# Designing a minibinder against the cyanophage baseplate Pam3 plug gp18 domain-containing protein from Negativicutes

Target sequence: MYSVIPITAAPNQTFSCKVPVDGNNLVLHFKTRYNEVAGYWLISLTTNDVELLRNLPVLPADNILEQFGYLKIGSAYITKSDAVKEQWPTADTLGTEWSLIWSDTP

Starting binder sequence: SKYLSAEEIKEKIKQLPPEISDAFEELIEYLKNAKSEATRRNIIRFMKSIFERFGISKEEVEALIEELLSQ

Predicted structure:
Amino acid sequence: MYSVIPITAAPNQTFSCKVPVDGNNLVLHFKTRYNEVAGYWLISLTTNDVELLRNLPVLPADNILEQFGYLKIGSAYITKSDAVKEQWPTADTLGTEWSLIWSDTP
Amino acid sequence: SKYLSAEEIKEKIKQLPPEISDAFEELIEYLKNAKSEATRRNIIRFMKSIFERFGISKEEVEALIEELLSQ
């Protein structure tokens, strides 16, 4: 099942959301930052105060969680509509023109 | 040829703004652990676009990445 993560273009934002994984709801705590000089977003995730990953680039790729299969936290994708001309999310387009999509399977 | 060696390019990156040298380290680490060719290709394209803005040619970035990934 797919979920849209309620990420926004607010720098250094934190928020939690539930994602379904293997029939359970996993509560993920997101922390975001934007590298203004290099021009890209990064996310860090924790659950139950345990760090799962840090500074994952939010860039269009296949499953951006592909190296984290051992964490059993699902898979994630960065998408946009065809009308969007930018090749990667910018400072003000994350959460609007660009969506972070979470899947309950790898 | 005007191509710098991998070591010379690494040294040049260290002299750039910290946010750019941090980006190099973060992106190369992500690239080293990437499992799909689509992911690698997209990250390499992004790295070329960043570092060209800071005076490192697309060819130099590609050569450095190839060397680091072959280790």
């Amino acid at each position: 099942m797919y979920s849209v993560i309620p990420i926004t273009a607010a720098p250094n934002q934190t928020f939690s959301c539930k994602v379904p994984v293997d029939g359970n709801n996993l509560v993920l705590h997101f922390k975001t930052r934007y590298n203004e000089v290099a021009g890209y977003w990064l996310i860090s995730l924790t659950t139950n105060d345990v760090e799962l990953l840090r500074n994952l680039p939010v860039l269009p790729a296949d499953n951006i969680l592909e190296q984290f299969g051992y964490l059993k936290i699902g898979s994630a994708y960065i998408t946009k509509s065809d009308a969007v001309k930018e090749q990667w999310p910018t400072a003000d387009t994350l959460g609007t023109e660009w969506s972070l999509i979470w899947s309950d399977t790898p | 040829s005007k191509y710098l060696s991998a070591e010379e390019i690494k040294e040049k990156i260290k002299q750039l703004p910290p946010e750019i040298s941090d980006a190099f380290e973060e992106l190369i680490e992500y690239l080293k652990n990437a499992k799909s060719e689509a992911t690698r290709r997209n990250i390499i394209r992004f790295m070329k676009s960043i570092f060209e803005r800071f005076g490192i040619s697309k060819e130099e970035v590609e050569a450095l990445i190839e060397e680091l990934l072959s280790q």

Every structure and binding effect described here is a computed prediction, not a measurement.

## Variant 1

Does the binder attach better after changing leucine 27 to isoleucine and asparagine 33 to leucine?

Prediction: No, it attaches far less well.

In the binder's second helix, Leu27 rests against target Tyr40 and Pro57, whereas Ile27 reaches only Tyr40. Leu33 keeps its predecessor's contact with target Gln67. Binder Glu26 also loses its hydrogen bond to target Tyr40. Isoleucine branches closer to the backbone and may fit here less well, though the changes are not tested separately. The starting design remains the running best.

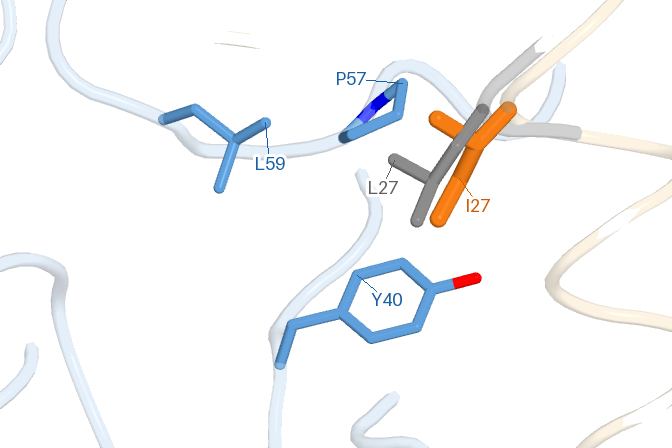
Binder leucine 27 to isoleucine near target Tyr40, Pro57 and Leu59, with the old side chain gray, the new one orange and target residues blue. These views use one predicted model apiece and draw its polar contacts as dashes; the discussion ignores those that don't recur across predictions.

## Variant 2

Would changing aspartate 22 to glutamate and glutamate 26 to asparagine make binding worse or better?

Prediction: Better.

Both positions lie in the second helix. Asp22 has no lasting target contact, but the longer Glu22 forms a salt bridge with target Arg33, taking over from Glu26. Asn26 keeps the hydrogen bond to target Tyr40 and adds one to the backbone of target Asn55. The pair plausibly helps by sharing out the work, with one residue meeting the charge and the other the backbone. Both changes carry forward.

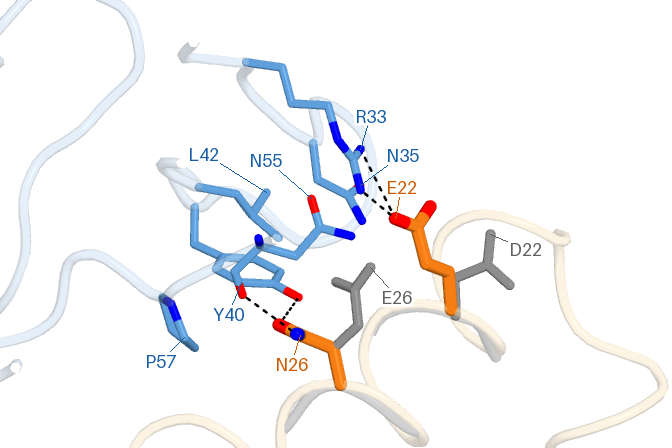
Binder aspartate 22 to glutamate and glutamate 26 to asparagine, near target Arg33, Tyr40 and Asn55.

## Variant 3

What effect does changing alanine 34 to histidine have on binding?

Prediction: None.

Ala34, in the loop after the second helix, only grazes target Glu66 and Gln67. His34 leans on target Ile64 and hydrogen-bonds to Glu66. Meanwhile binder Tyr30 trades its contacts with target Arg54, Asn55 and Gln67 for one with Leu59, so gains and losses may cancel. The running best keeps alanine.

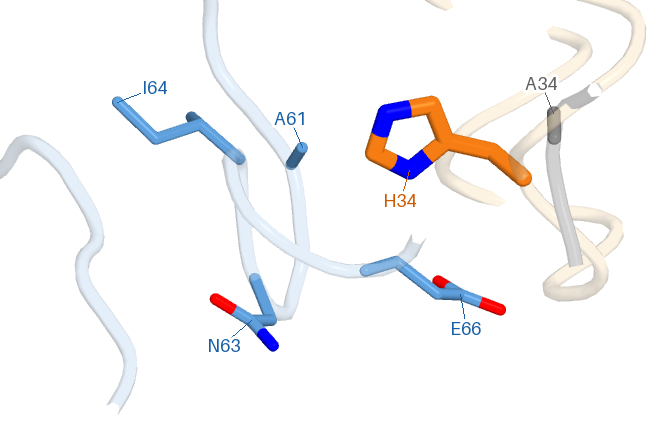
Binder alanine 34 to histidine, near target Ile64 and Glu66.

## Variant 4

Is the binder worse than the running best after changing alanine 38 to histidine and phenylalanine 46 to isoleucine?

Prediction: No, it binds better.

In the third helix, Ala38 hardly reaches target Asp62, while His38 lies against Ala61 and Asp62. Ile46 retains the contacts Phe46 makes with target Leu59 and Trp88 but gives up Tyr40. Nearby, binder Ile43 now meets target Leu59, and binder Ile50 meets target Ala38 and Trp88. A smaller residue at 46 may let the helix settle closer, though His38 could equally contribute. Both changes join the running best.

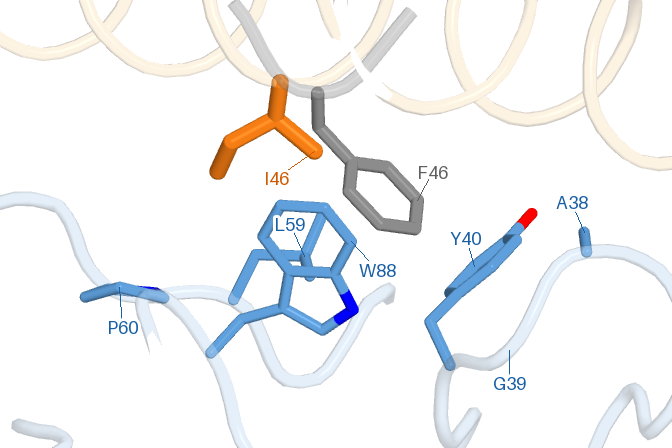
Binder phenylalanine 46 to isoleucine, near target Tyr40, Leu59 and Trp88.

## Variant 5

Does changing tyrosine 30 to methionine make this a better binder?

Prediction: No, a far worse one.

From the second helix, Tyr30 touches target Leu56, Pro57 and Gln67 and hydrogen-bonds to the backbone of Ile64. Met30 retains only Pro57. Binder Asn26 also loses its bond to target Asn55, and binder Leu27 loses target Tyr40 and Pro57. A flexible chain with neither ring nor hydroxyl apparently cannot anchor this stretch of helix. Tyrosine stays.

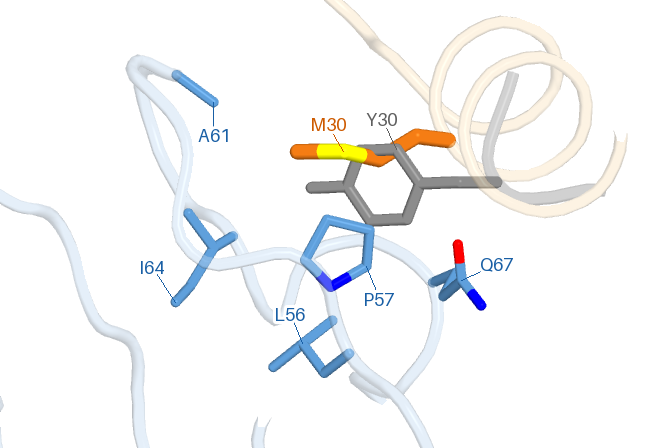
Binder tyrosine 30 to methionine, near target Leu56, Pro57, Ile64 and Gln67.

## Variant 6

Which way does binding move on changing alanine 34 to asparagine and histidine 38 to tyrosine?

Prediction: Nowhere; it stays about level.

Asn34 makes fuller contact with target Glu66 than alanine does, and Tyr38 covers target Ala61 and Asp62 just as histidine does. Binder Tyr30 and Lys35 lose their packing against target Gln67. Either ring seems to serve at 38, and added contact at 34 again brings no evident benefit. Neither change is kept.

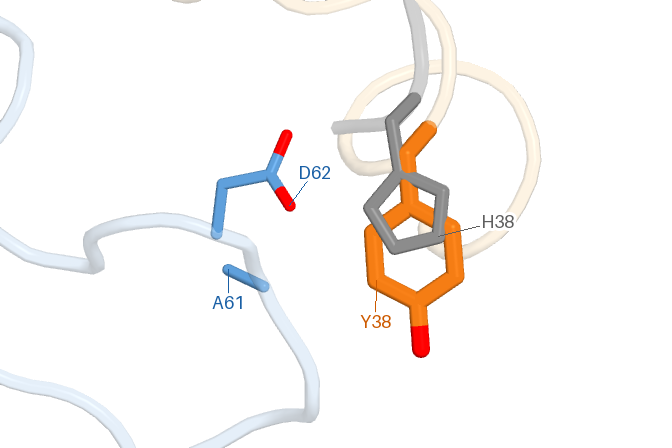
Binder histidine 38 to tyrosine, beside target Ala61 and Asp62.

## Variant 7

Does the binder hold the target better after changing proline 17 to phenylalanine and asparagine 26 to leucine?

Prediction: No, it holds far less well.

Phe17, in the loop before the second helix, touches target Val37 as proline does. Leu26 sits against target Asn55, but its hydrocarbon side chain cannot replace asparagine's hydrogen bonds to Tyr40 and the Asn55 backbone. That loss is a likely cause, although removing proline could also loosen the loop. The running best stands.

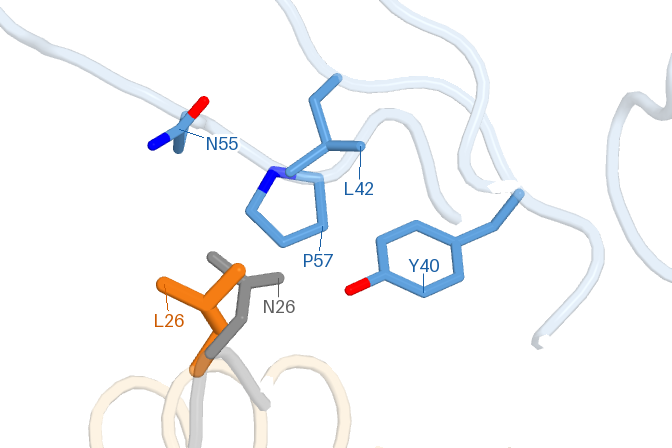
Binder asparagine 26 to leucine, near target Tyr40, Asn55 and Pro57.

## Variant 8

Would binding be worse or better after changing glutamate 22 to aspartate and leucine 27 to alanine?

Prediction: Much worse.

Asp22 keeps the negative charge but loses the salt bridge to target Arg33, probably because it is too short. Ala27 loses leucine's nonpolar contact with target Tyr40 and Pro57. Either shortening could account for the drop, and both are discarded.

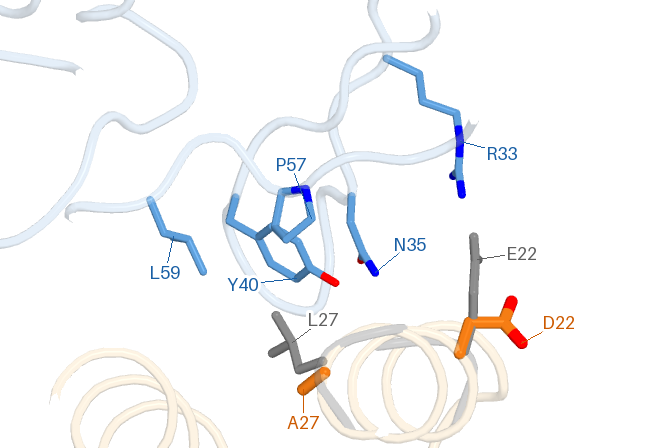
Binder glutamate 22 to aspartate and leucine 27 to alanine, near target Arg33, Tyr40 and Pro57.

## Variant 9

What verdict describes the binding effect of changing asparagine 42 to histidine and isoleucine 43 to alanine?

Prediction: Decline.

Position 42, in the third helix, only brushes target Pro60 with either side chain. Ile43 rests on target Leu59, whereas Ala43 has no persistent partner, and binder Thr39 slips off target Ala61. Uncovering the hydrophobic Leu59 seems the likelier cost, though the pairing leaves this unproven. The running best is unchanged.

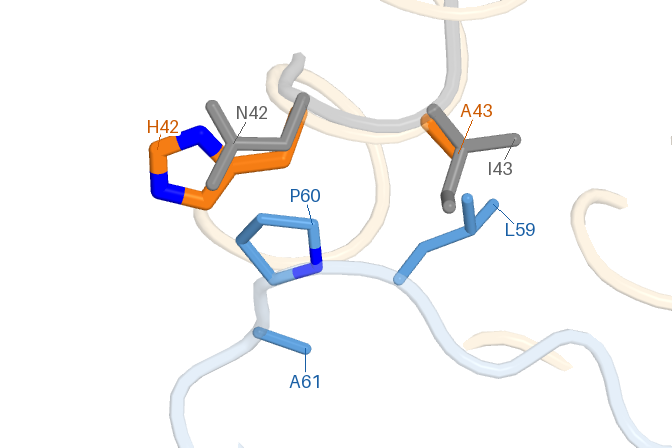
Binder asparagine 42 to histidine and isoleucine 43 to alanine, near target Leu59, Pro60 and Ala61.

## Variant 10

Does changing isoleucine 9 to threonine leave the binder worse than the running best?

Prediction: No, it binds better.

Position 9 lies in the first helix, and neither the nonpolar isoleucine nor the smaller, polar threonine makes steady contact with the target. The interface contacts do not explain this gain. Thr9 carries forward.

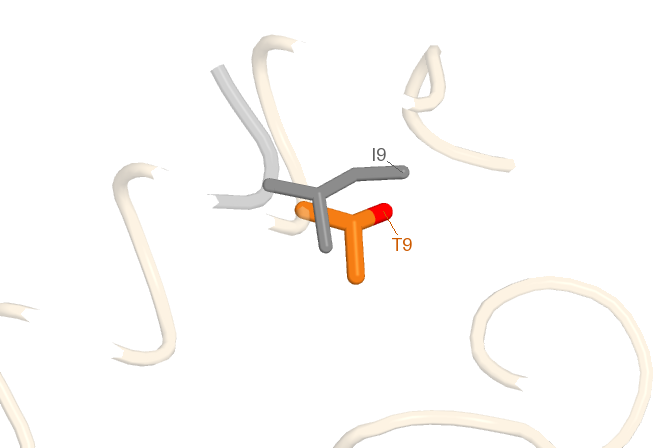
Binder isoleucine 9 to threonine, with no target residue close enough to be drawn.

## Variant 11

Do we get a better binder by changing lysine 35 to alanine and isoleucine 46 to glutamine?

Prediction: No, it is much the same.

In the loop, Ala35 still touches target Glu66 but loses lysine's backbone hydrogen bond to it and the contact with Gln67. Gln46 stays against target Leu59 and exchanges Trp88 for a hydrogen bond to the Pro60 backbone. Binder Asn42 and Ser49 gain hydrogen bonds to the target too, so polar contacts may offset the lost packing. Neither change is adopted.

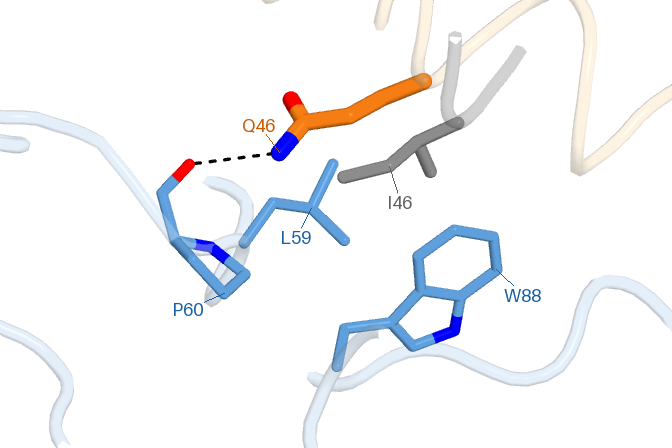
Binder isoleucine 46 to glutamine, near target Leu59, Pro60 and Trp88.

## Variant 12

In which direction does changing asparagine 26 to glutamine push binding?

Prediction: Downward.

Glutamine offers the same amide on a chain one carbon longer. It still hydrogen-bonds to target Tyr40 but misses the Asn55 backbone. Binder Tyr30 also loses its contact with target Leu56 and its hydrogen bonds to Ile64 and Gln67. Since this change comes alone, it suggests that length matters here as well as polarity. Asparagine stays.

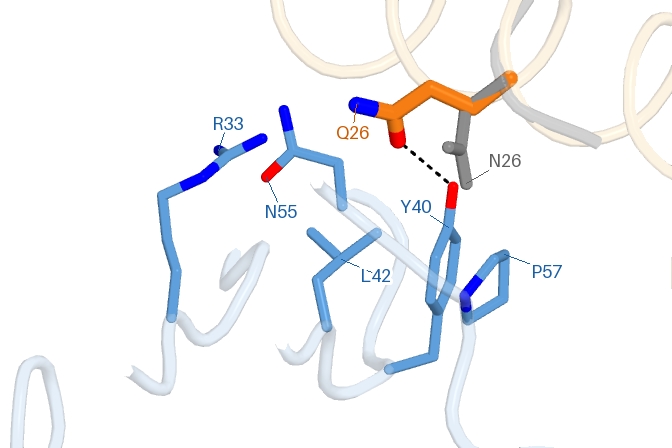
Binder asparagine 26 to glutamine, near target Tyr40, Asn55 and Pro57.

## Variant 13

Does the binder attach better after changing asparagine 26 to tryptophan and histidine 38 to tryptophan?

Prediction: No, its attachment is far weaker.

Trp26 lies against target Asn55 without asparagine's hydrogen bonds to that residue and Tyr40. Trp38 preserves the contacts with target Ala61 and Asp62, although binder Ser36 loses its bond to Asp62. The resemblance to the Leu26 variant points toward position 26, without clearing Trp38. Both changes are dropped.

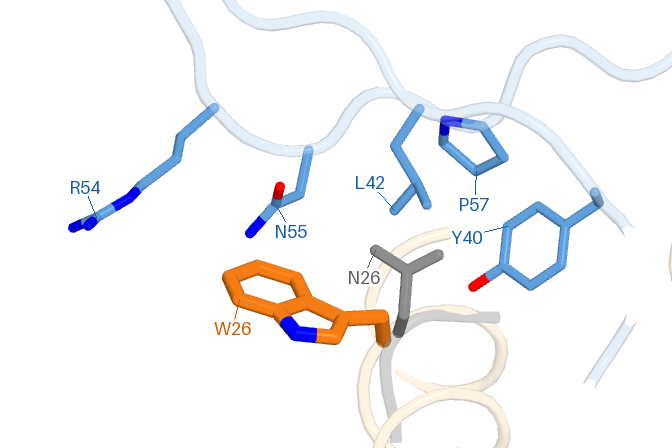
Binder asparagine 26 to tryptophan, near target Tyr40, Asn55 and Pro57.

## Variant 14

Would changing leucine 27 to tyrosine and arginine 53 to glutamate weaken or strengthen binding?

Prediction: Weaken it greatly.

In the running best, Leu27 meets target Tyr40 and Pro57, and Arg53, in the third helix, lies against target Trp88. The variant cannot be reliably placed on the target, so its contacts are unknown. Tyrosine may crowd leucine's space, and a negative charge may suit the face of Trp88 less than arginine does. The running best stands.

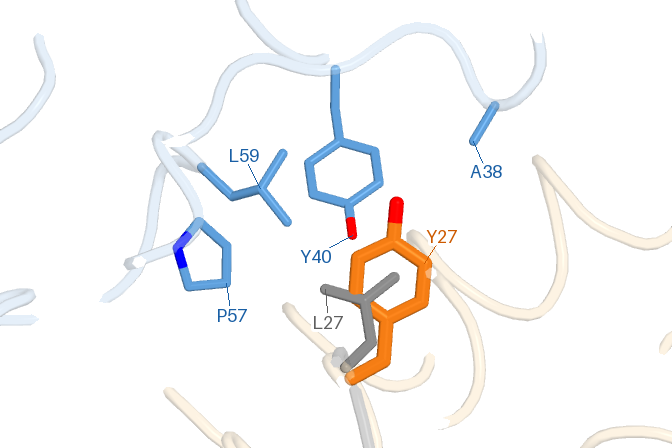
Binder leucine 27 to tyrosine near target Tyr40, Pro57 and Leu59, with the variant laid onto the earlier design's pose.

## Variant 15

What consequence does changing asparagine 33 to glycine have for binding?

Prediction: None.

Asn33, at the end of the second helix, touches target Gln67. Glycine has no side chain and only skims it, and binder Thr39 loses its hydrogen bond to the target Asp62 backbone. The asparagine's contact seems to add little, but with no gain from glycine, Asn33 remains.

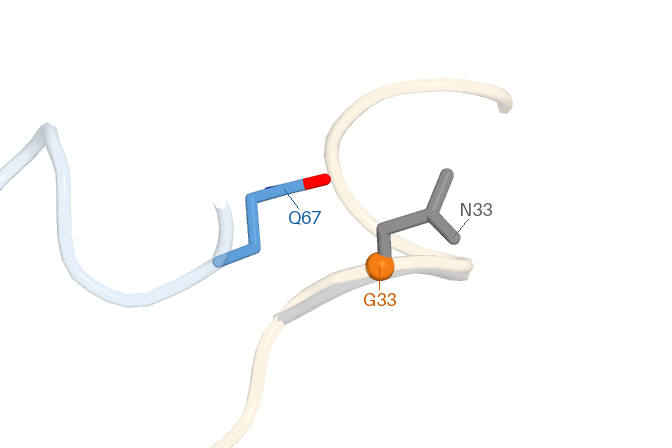
Binder asparagine 33 to glycine, beside target Gln67.

## Variant 16

Is the binder worse than the running best after changing glutamate 19 to leucine and lysine 35 to valine?

Prediction: No, it binds about the same.

Leu19, early in the second helix, keeps the backbone hydrogen bond to target Asn35 and the contact with Val37, and adds packing against Asn35. Val35 preserves lysine's backbone bond to target Glu66 and its contacts with Glu66 and Gln67. Backbone bonds need no particular side chain, which may explain the tolerance. Neither change is kept.

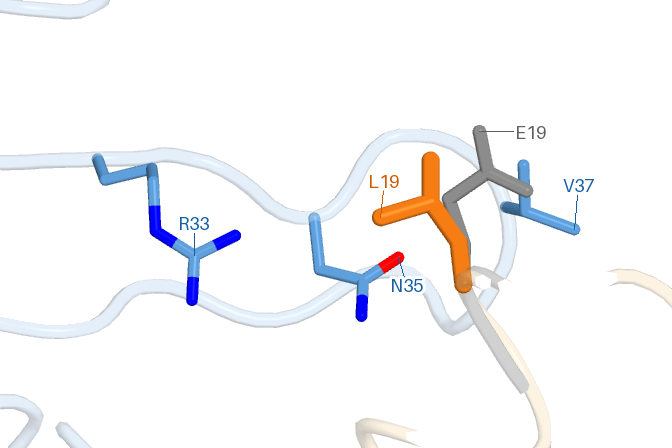
Binder glutamate 19 to leucine, near target Arg33, Asn35 and Val37.

## What the target wants from a binder

The best design overall is variant 10, which carries Thr9, Glu22, Asn26, His38 and Ile46. It is predicted to bind far better than the starting design, with a confidently modelled interface.

Final binder sequence: SKYLSAEETKEKIKQLPPEISEAFENLIEYLKNAKSEHTRRNIIRIMKSIFERFGISKEEVEALIEELLSQ

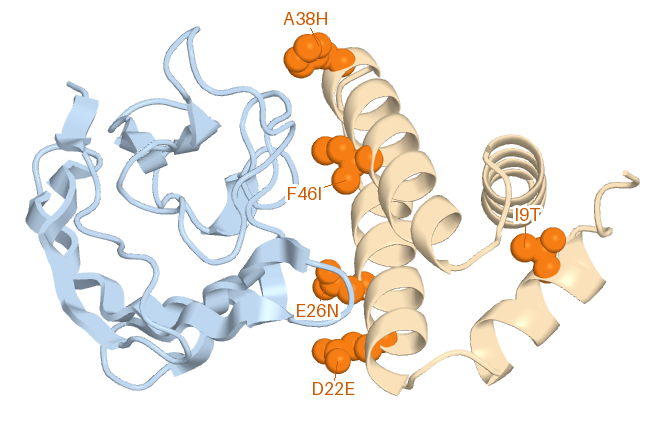
The whole final complex, with the target pale blue, the binder pale orange and the side chains that differ from the start as orange spheres.

Along the second helix, the predictions favor a precise fit, mainly against the target's strands. Binder position 22 suits an acid long enough to reach target Arg33. Position 26 suits a short amide that bonds to target Tyr40 and the Asn55 backbone. Position 27 suits leucine against target Tyr40 and Pro57, and position 30 suits tyrosine, spanning target Leu56, Pro57, Ile64 and Gln67. The evidence is firmest for Asn26 and Tyr30, each tested alone.

Against the target's loops, the predictions favor a nonpolar side chain at binder position 43 to cover target Leu59, and histidine or tyrosine at 38 beside target Ala61 and Asp62. Isoleucine at 46 meets target Leu59 and Trp88, though glutamine is tolerated in one pairing. Binder Ser36 and Thr39 hydrogen-bond to target Asp62 and Glu66 but are never varied. Positions 19, 33, 34 and 35 appear permissive, and threonine is favored at 9 for no reason the contacts reveal.

The predictions argue against longer or nonpolar side chains at 26, methionine at 30, and trimming 22 or 43. They also discourage replacing Leu27: every variant that does so fares far worse, although each carries a second change.